Design review of a nanobody against HolC

The target was HolC, the chi subunit of DNA polymerase III, from Chromatiaceae.

Target sequence: MIRVDFYLLTGQACEYFACRLTEKAYNLGQKIYIQTEDQRQAQVINDLLWTFRQGSFIPHSLVGTQEIIQPPVLIGYEYKFEIEMNLLINLSSKIPEFCSNFQRVVEIVDQNEHKRQLGREHYRYYRNQGYLLETHQIEPS

Starting nanobody, numbered sequentially along the chain: QVQLVESGGGLVQAGGSLRLSCAASGFTGGRRIYYWYRQAPGKEREWVAAIYNRNDYTEYADSVKGRFTISRDNAKNTVYLQMNSLKPEDTAVYYCYVLTRGEYWGQGTQVTVSA

All structures and binding effects here were computed, not measured, and they may be mistaken.

Variant 1. I'd call N53S a heavy loser for predicted binding. The nanobody's Asn53, in CDR2, had no consistent contact with the target, yet with serine there the complex could not be modelled reliably. The contacts did not explain this, though asparagine may have helped to shape the loop. The starting design remained the template.

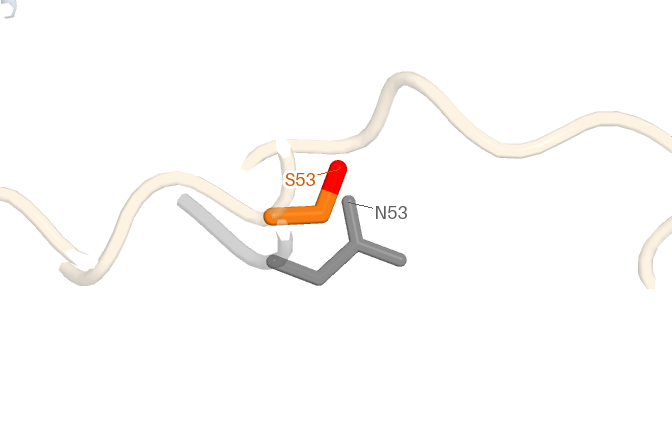
N53S laid onto the template's pose, with the old side chain gray and the new one orange; target residues, blue in these close-ups, are too distant to be drawn here. In every panel, a dashed line is a polar contact in that particular model; the discussion ignores those that don't recur across predictions.

Variant 2. With R101G, the predicted affinity for the target fell sharply. Arg101 in CDR3 had rested against the target's Thr51. Glycine removed that side chain and gave the backbone more freedom, and no credible binding arrangement emerged. Either change could have mattered in this template, which was kept.

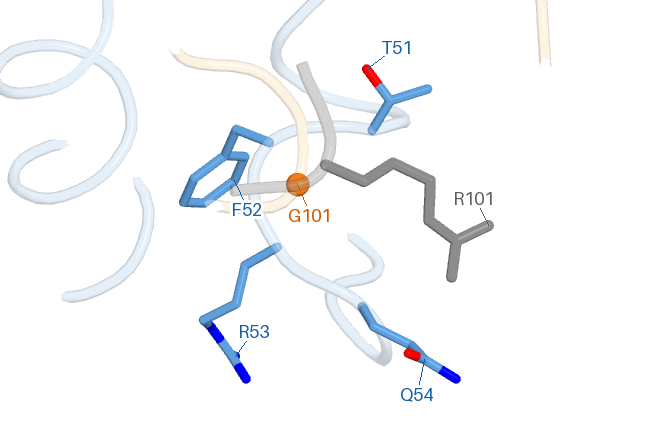
R101G laid onto the template's pose, with target residues Thr51, Phe52, Arg53 and Gln54.

Variant 3. Under Y52F, the modelled interface became much weaker. Tyr52 in CDR2 had lain against the target's Val44 and Asp47 and formed a hydrogen bond with Asp47. Phenylalanine offered the same ring without the hydroxyl, and the variant's placement was uncertain. I inferred that the hydrogen bond mattered as well as the packing. Tyr52 stayed.

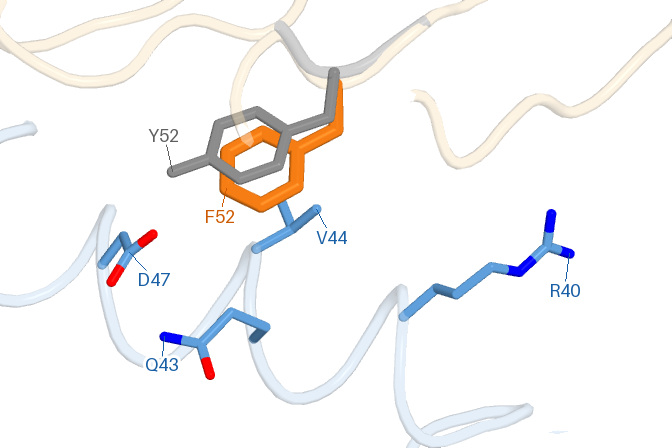
Y52F laid onto the template's pose, with target residues Arg40, Gln43, Val44 and Asp47.

Variant 4. Next to the template, Y35F/Y52R was predicted to bind far worse. Tyr35 in CDR1 had touched the target's Ala13 and hydrogen-bonded to its Glu15, a bond phenylalanine could not make. Arginine at 52 could in principle have paired with the target's Asp47, but it lacked the flat ring that had covered Val44. No dependable structure resulted, and the blame could not be divided between the edits. Both were dropped.

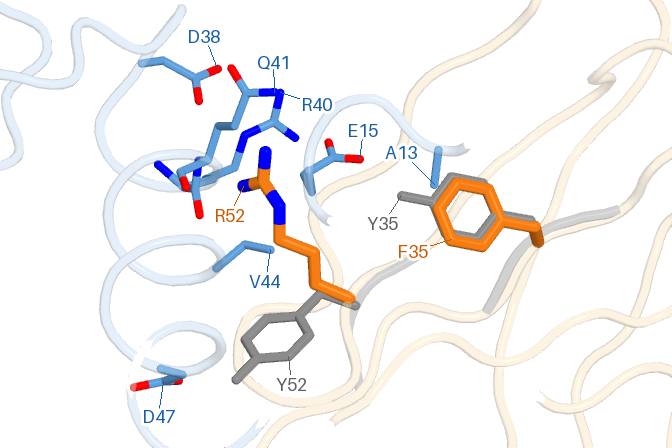
Y35F/Y52R laid onto the template's pose, with target residues including Ala13, Glu15, Val44 and Asp47.

Variant 5. I'd count N55Y as a large loss for predicted binding. Asn55 in CDR2 had nestled against the target's Arg40 and hydrogen-bonded to its backbone. With tyrosine, the nanobody found no convincing position on the target. A compact amide can reach a backbone group at close range, where a long aromatic side chain probably fitted poorly. The template kept Asn55.

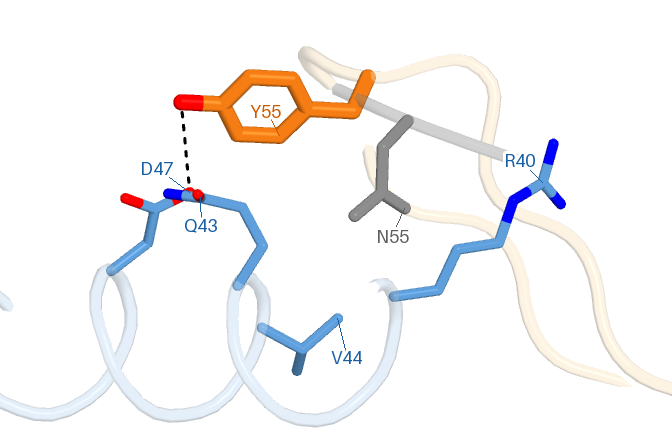
N55Y, with target residues Arg40, Gln43, Val44 and Asp47.

Variant 6. With I33L, the predicted affinity rose substantially. Ile33 in CDR1 had only grazed the target's Glu15 and Val44, whereas leucine sat firmly against both. Leucine branches one carbon farther from the backbone, which presumably put its bulk where those residues could meet it. Elsewhere, the framework's Trp47 gained packing and a hydrogen bond with the target's Asp110, and Tyr97 in CDR3 came to rest on the target's Ala13. This variant became the template.

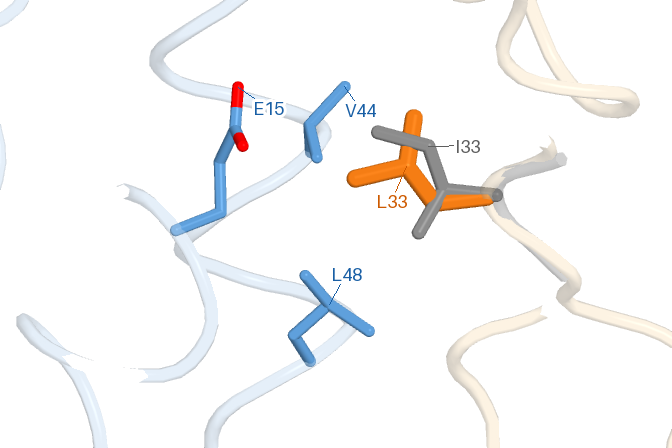
I33L, with target residues Glu15, Val44 and Leu48.

Variant 7. Under T58I/R101G, the modelled interface became stronger. Position 58 in CDR2 only brushed the target's Arg40, whether as threonine or isoleucine. Arg101 had by now been making just glancing contact with the target's Thr51 and Phe52, and Gly101 formed a backbone-to-backbone hydrogen bond with Thr51. The nanobody's Asp56 lost its packing against Arg40, while its Glu59 lost both a salt bridge to the target's Lys115 and an unfavorable approach to Glu15. Since R101G alone had fared badly in the starting design, its effect seemed to depend on Leu33, Ile58 or both. Neither edit could take sole credit, and both entered the template.

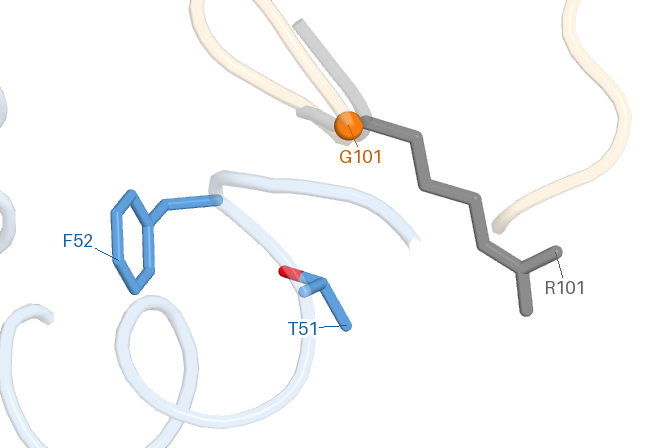
R101G, with target residues Thr51 and Phe52.

Variant 8. Compared with the new template, Y52L was expected to bind much worse. Tyr52 had retained its packing against the target's Val44 and Asp47 and its hydrogen bond to Asp47. Leucine supplied hydrophobic surface but neither the ring nor a donor, and the model of the complex was unreliable. As with phenylalanine, nonpolar contact alone appeared insufficient. The edit was discarded.

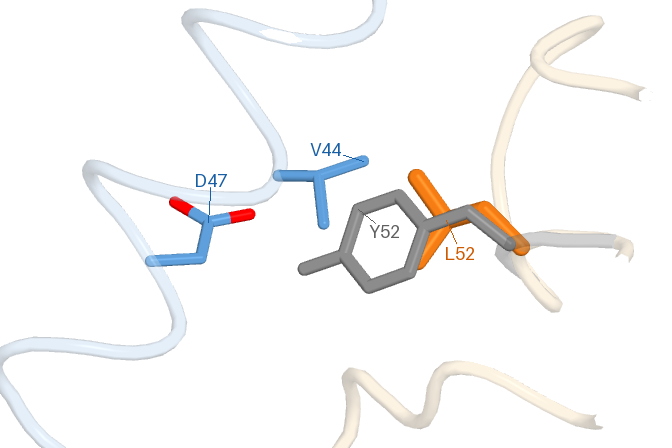
Y52L laid onto the template's pose, with target residues Val44 and Asp47.

Variant 9. I'd rate Y57P a major loser for predicted binding. Tyr57 in CDR2 had spread across the target's Arg40, Gln41 and Val44, with hydrogen bonds to Glu15 and Gln41. Proline had neither that reach nor the polar tip, and it also restricts the backbone. Any of these differences could explain why no trustworthy complex was obtained. Tyr57 was retained.

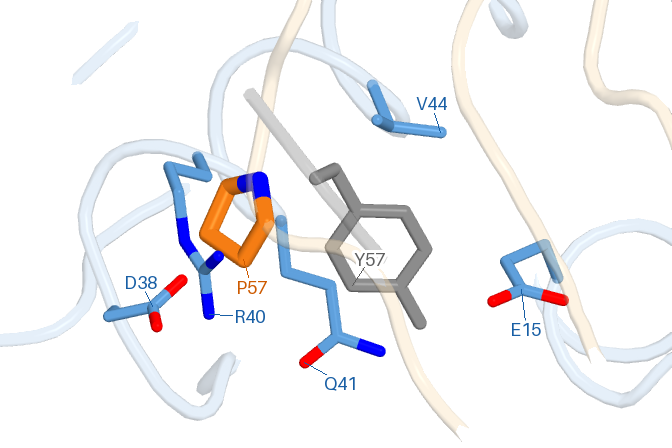
Y57P laid onto the template's pose, with target residues Glu15, Asp38, Arg40, Gln41 and Val44.

Variant 10. With D56W/G101K, the computed affinity dropped steeply. Both original residues had bonded through their backbones, Asp56 in CDR2 to the target's Arg40 and Gly101 in CDR3 to its Thr51. The variant could not be placed with confidence. Larger side chains may have crowded these close approaches or altered the loops, but neither edit was tried alone. The template was unchanged.

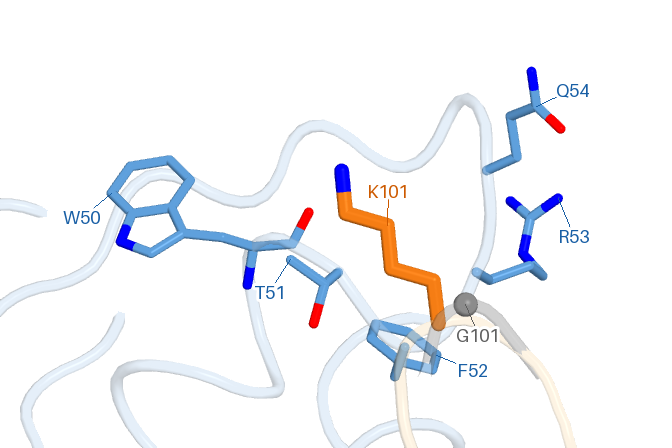
G101K laid onto the template's pose, with target residues Trp50, Thr51, Phe52, Arg53 and Gln54.

Variant 11. Under Y97F, the predicted interface became weaker. Tyr97 had leaned on the target's Ala13, while phenylalanine kept no lasting contact with the target. The framework's Asp62 gained hydrogen bonds to the target's Asn112 and the backbone of Glu113, but these did not make up the difference. Tyr97 had shown no hydrogen bond to the target, so its hydroxyl perhaps added reach or held the ring in place. Tyrosine stayed.

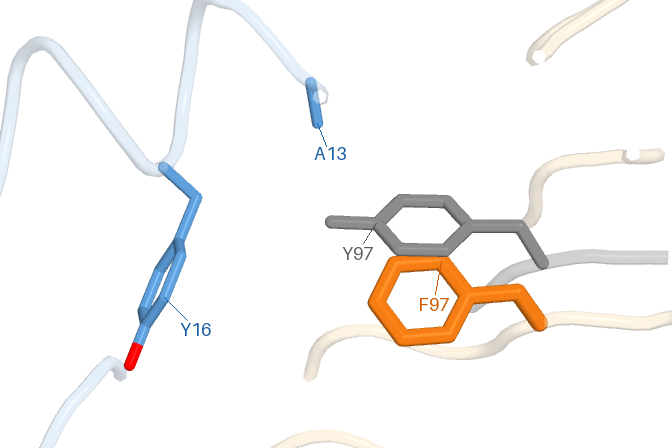
Y97F, with target residues Ala13 and Tyr16.

Variant 12. Against the template, L33I/E103Y was predicted to bind far worse. Leu33 had fitted against the target's Glu15 and Val44, and Glu103 in CDR3 had lain along the target's Tyr16. Two tyrosine rings might have stacked there, but no well-defined complex emerged. Because the pair also undid the favorable edit at 33, it said little about Tyr103 itself. Neither edit was kept.

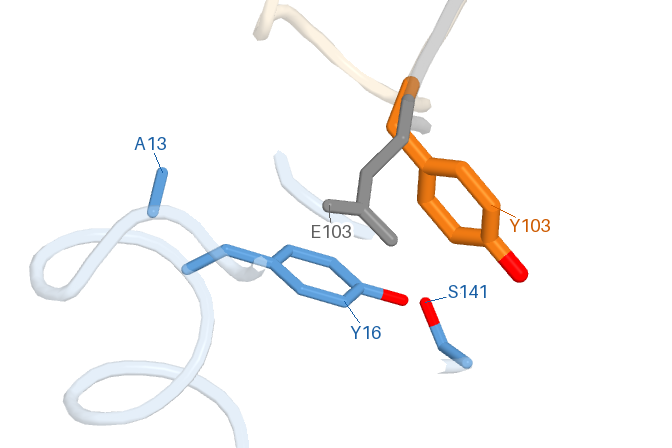
E103Y laid onto the template's pose, with target residues Ala13, Tyr16 and Ser141.

Variant 13. I'd call L33I, made alone, a big loser for predicted binding. Isoleucine still met the target's Val44 but gave up leucine's contact with Glu15, and the nanobody's Tyr57 lost its hydrogen bond to the target's Gln41. The two isomers are about equally hydrophobic, so shape was the likely cause. This mirrored variant 6 and showed that the reversion alone could have accounted for variant 12. Leu33 remained.

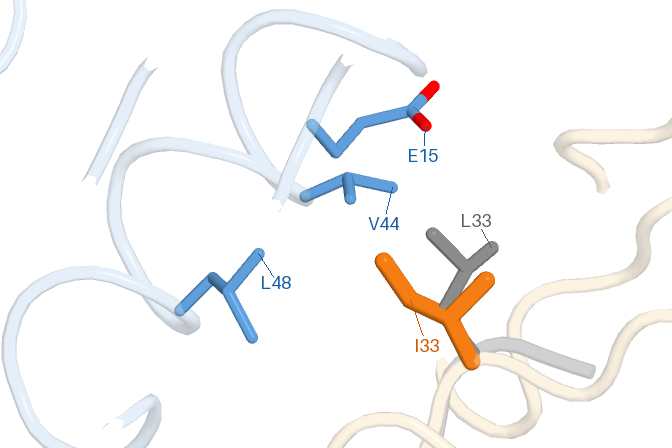
L33I, with target residues Glu15, Val44 and Leu48.

Variant 14. With L33K/Y57R, the predicted affinity fell a long way. Leu33 and Tyr57 had both contacted the target's Glu15 and Val44, with Tyr57 also engaging Arg40 and Gln41. Two positive side chains might have attracted Glu15, but the variant had no reliable binding mode. They probably covered Val44 less well, and Arg57 may have been repelled by Arg40. Their separate effects were unknown, and both were rejected.

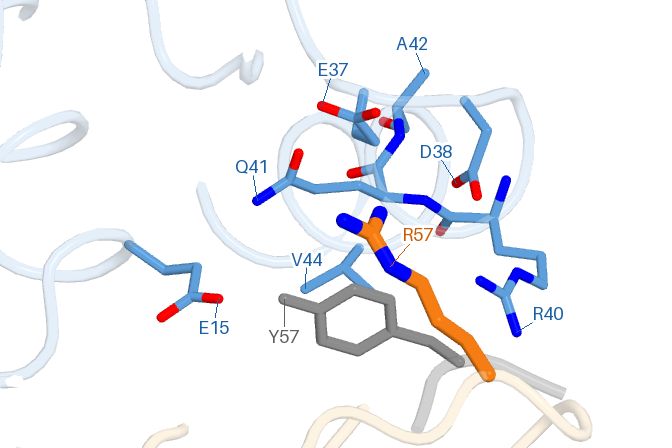
Y57R laid onto the template's pose, with target residues including Glu15, Arg40, Gln41 and Val44.

Variant 15. Under Y52I, the computed interface became far weaker. Isoleucine could have suited the target's Val44, but it could not replace Tyr52's hydrogen bond to Asp47, and the nanobody's position was left unresolved. Together with the other edits at 52, this suggested a need for both the ring and the hydroxyl. The template stood.

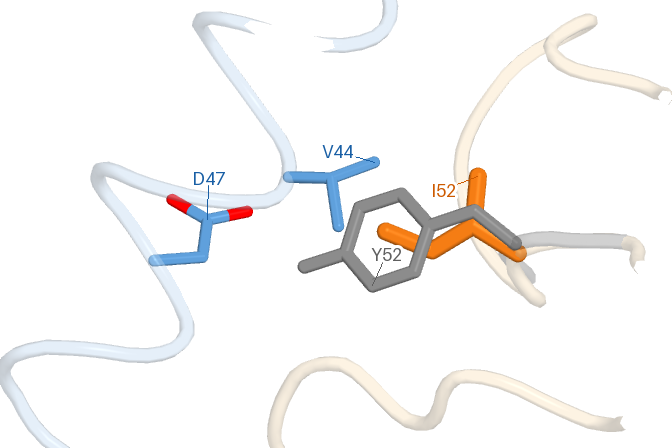
Y52I laid onto the template's pose, with target residues Val44 and Asp47.

Variant 16. Relative to the template, Y35F/E59D was expected to bind much worse. Tyr35 had contacted the target's Ala13 and hydrogen-bonded to Glu15, while Glu59 in CDR2 had only skimmed the target's Arg40. The variant gave no believable complex. Losing the hydroxyl at 35 looked the likelier cause, since shortening Glu59 put little direct contact at stake, but Y35F was never tested alone. Neither edit was carried forward.

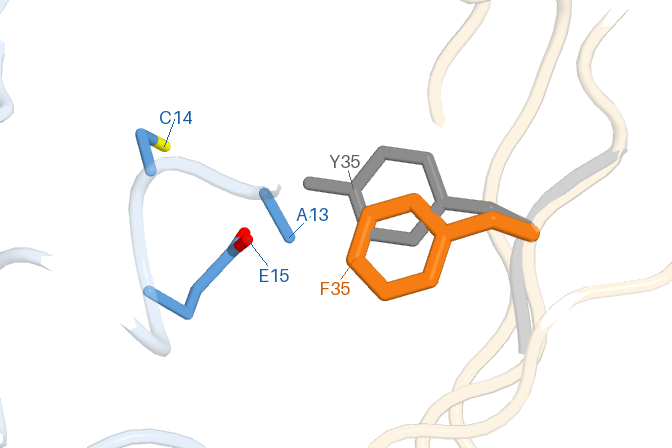
Y35F laid onto the template's pose, with target residues Ala13, Cys14 and Glu15.

Variant 17. I'd judge Y97L a large loss for predicted binding. Leucine hardly reached the target's Ala13, where Tyr97 had rested. The framework's Arg45 gained a backbone hydrogen bond to the target's Gln111, but the nanobody's Tyr57 lost its bond to the target's Gln41. Both replacements at 97 had loosened the Ala13 contact, suggesting that tyrosine's full length was useful. The edit was not adopted.

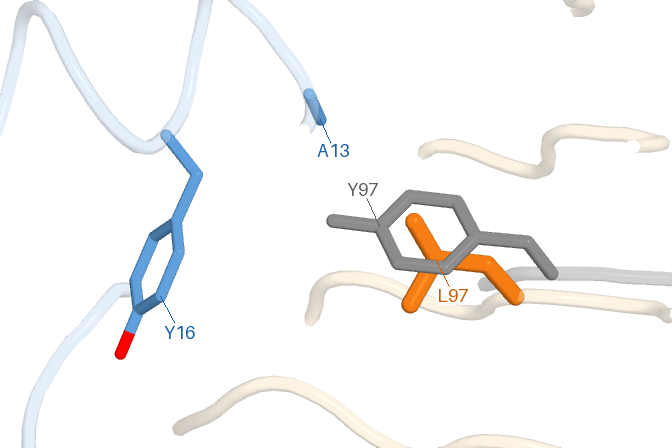
Y97L, with target residues Ala13 and Tyr16.

The best design was variant 7, carrying I33L/T58I/R101G. It was predicted to bind far better than the starting nanobody, although confidence in its modelled interface was only moderate.

Final sequence: QVQLVESGGGLVQAGGSLRLSCAASGFTGGRRLYYWYRQAPGKEREWVAAIYNRNDYIEYADSVKGRFTISRDNAKNTVYLQMNSLKPEDTAVYYCYVLTGGEYWGQGTQVTVSA

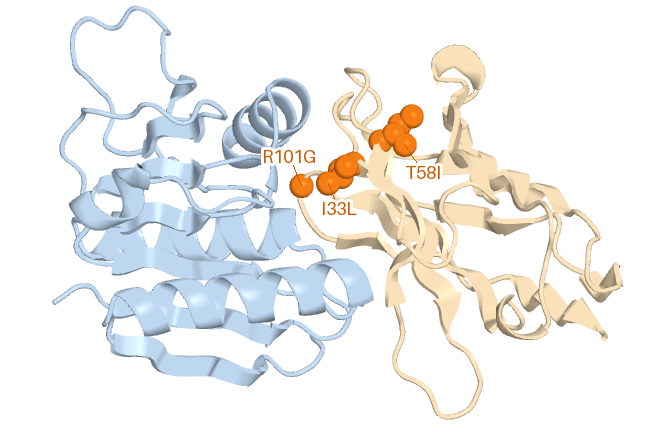
The whole final complex, with the target pale blue, the nanobody pale orange and the side chains that differ from the start as orange spheres.

On this target, the predictions favored close-fitting side chains with well-placed hydroxyls over the helical surface around Glu15, Arg40, Val44 and Asp47. The best-supported choices in the nanobody were Leu33 against Glu15 and Val44, Tyr52 against Val44 with a hydrogen bond to Asp47, and Tyr57 across Arg40, Gln41 and Val44 with hydrogen bonds to Glu15 and Gln41. They also favored the compact Asn55 at the target's Arg40 backbone and Tyr97 on its Ala13. Tyr35, bonded to Glu15, looked worth keeping, though that evidence came only from paired edits.

In CDR3, Gly101 and Gly102 bonded backbone to backbone with the target's Thr51 and Phe52, but Gly101 was favored only alongside Leu33 and Ile58. Leu99 added contact with the target's Glu15, Tyr16 and Leu48, and framework residues reached its loops around Gly11 and Asp110; those positions were not varied.

The predictions weighed against removing the hydroxyls of interface tyrosines, isoleucine at 33, a bulky ring at 55 and proline at 57. Positive residues placed near the target's acidic groups brought no predicted gain in the pairs tried. Asn53 was also best left alone, even though it had no steady contact with the target.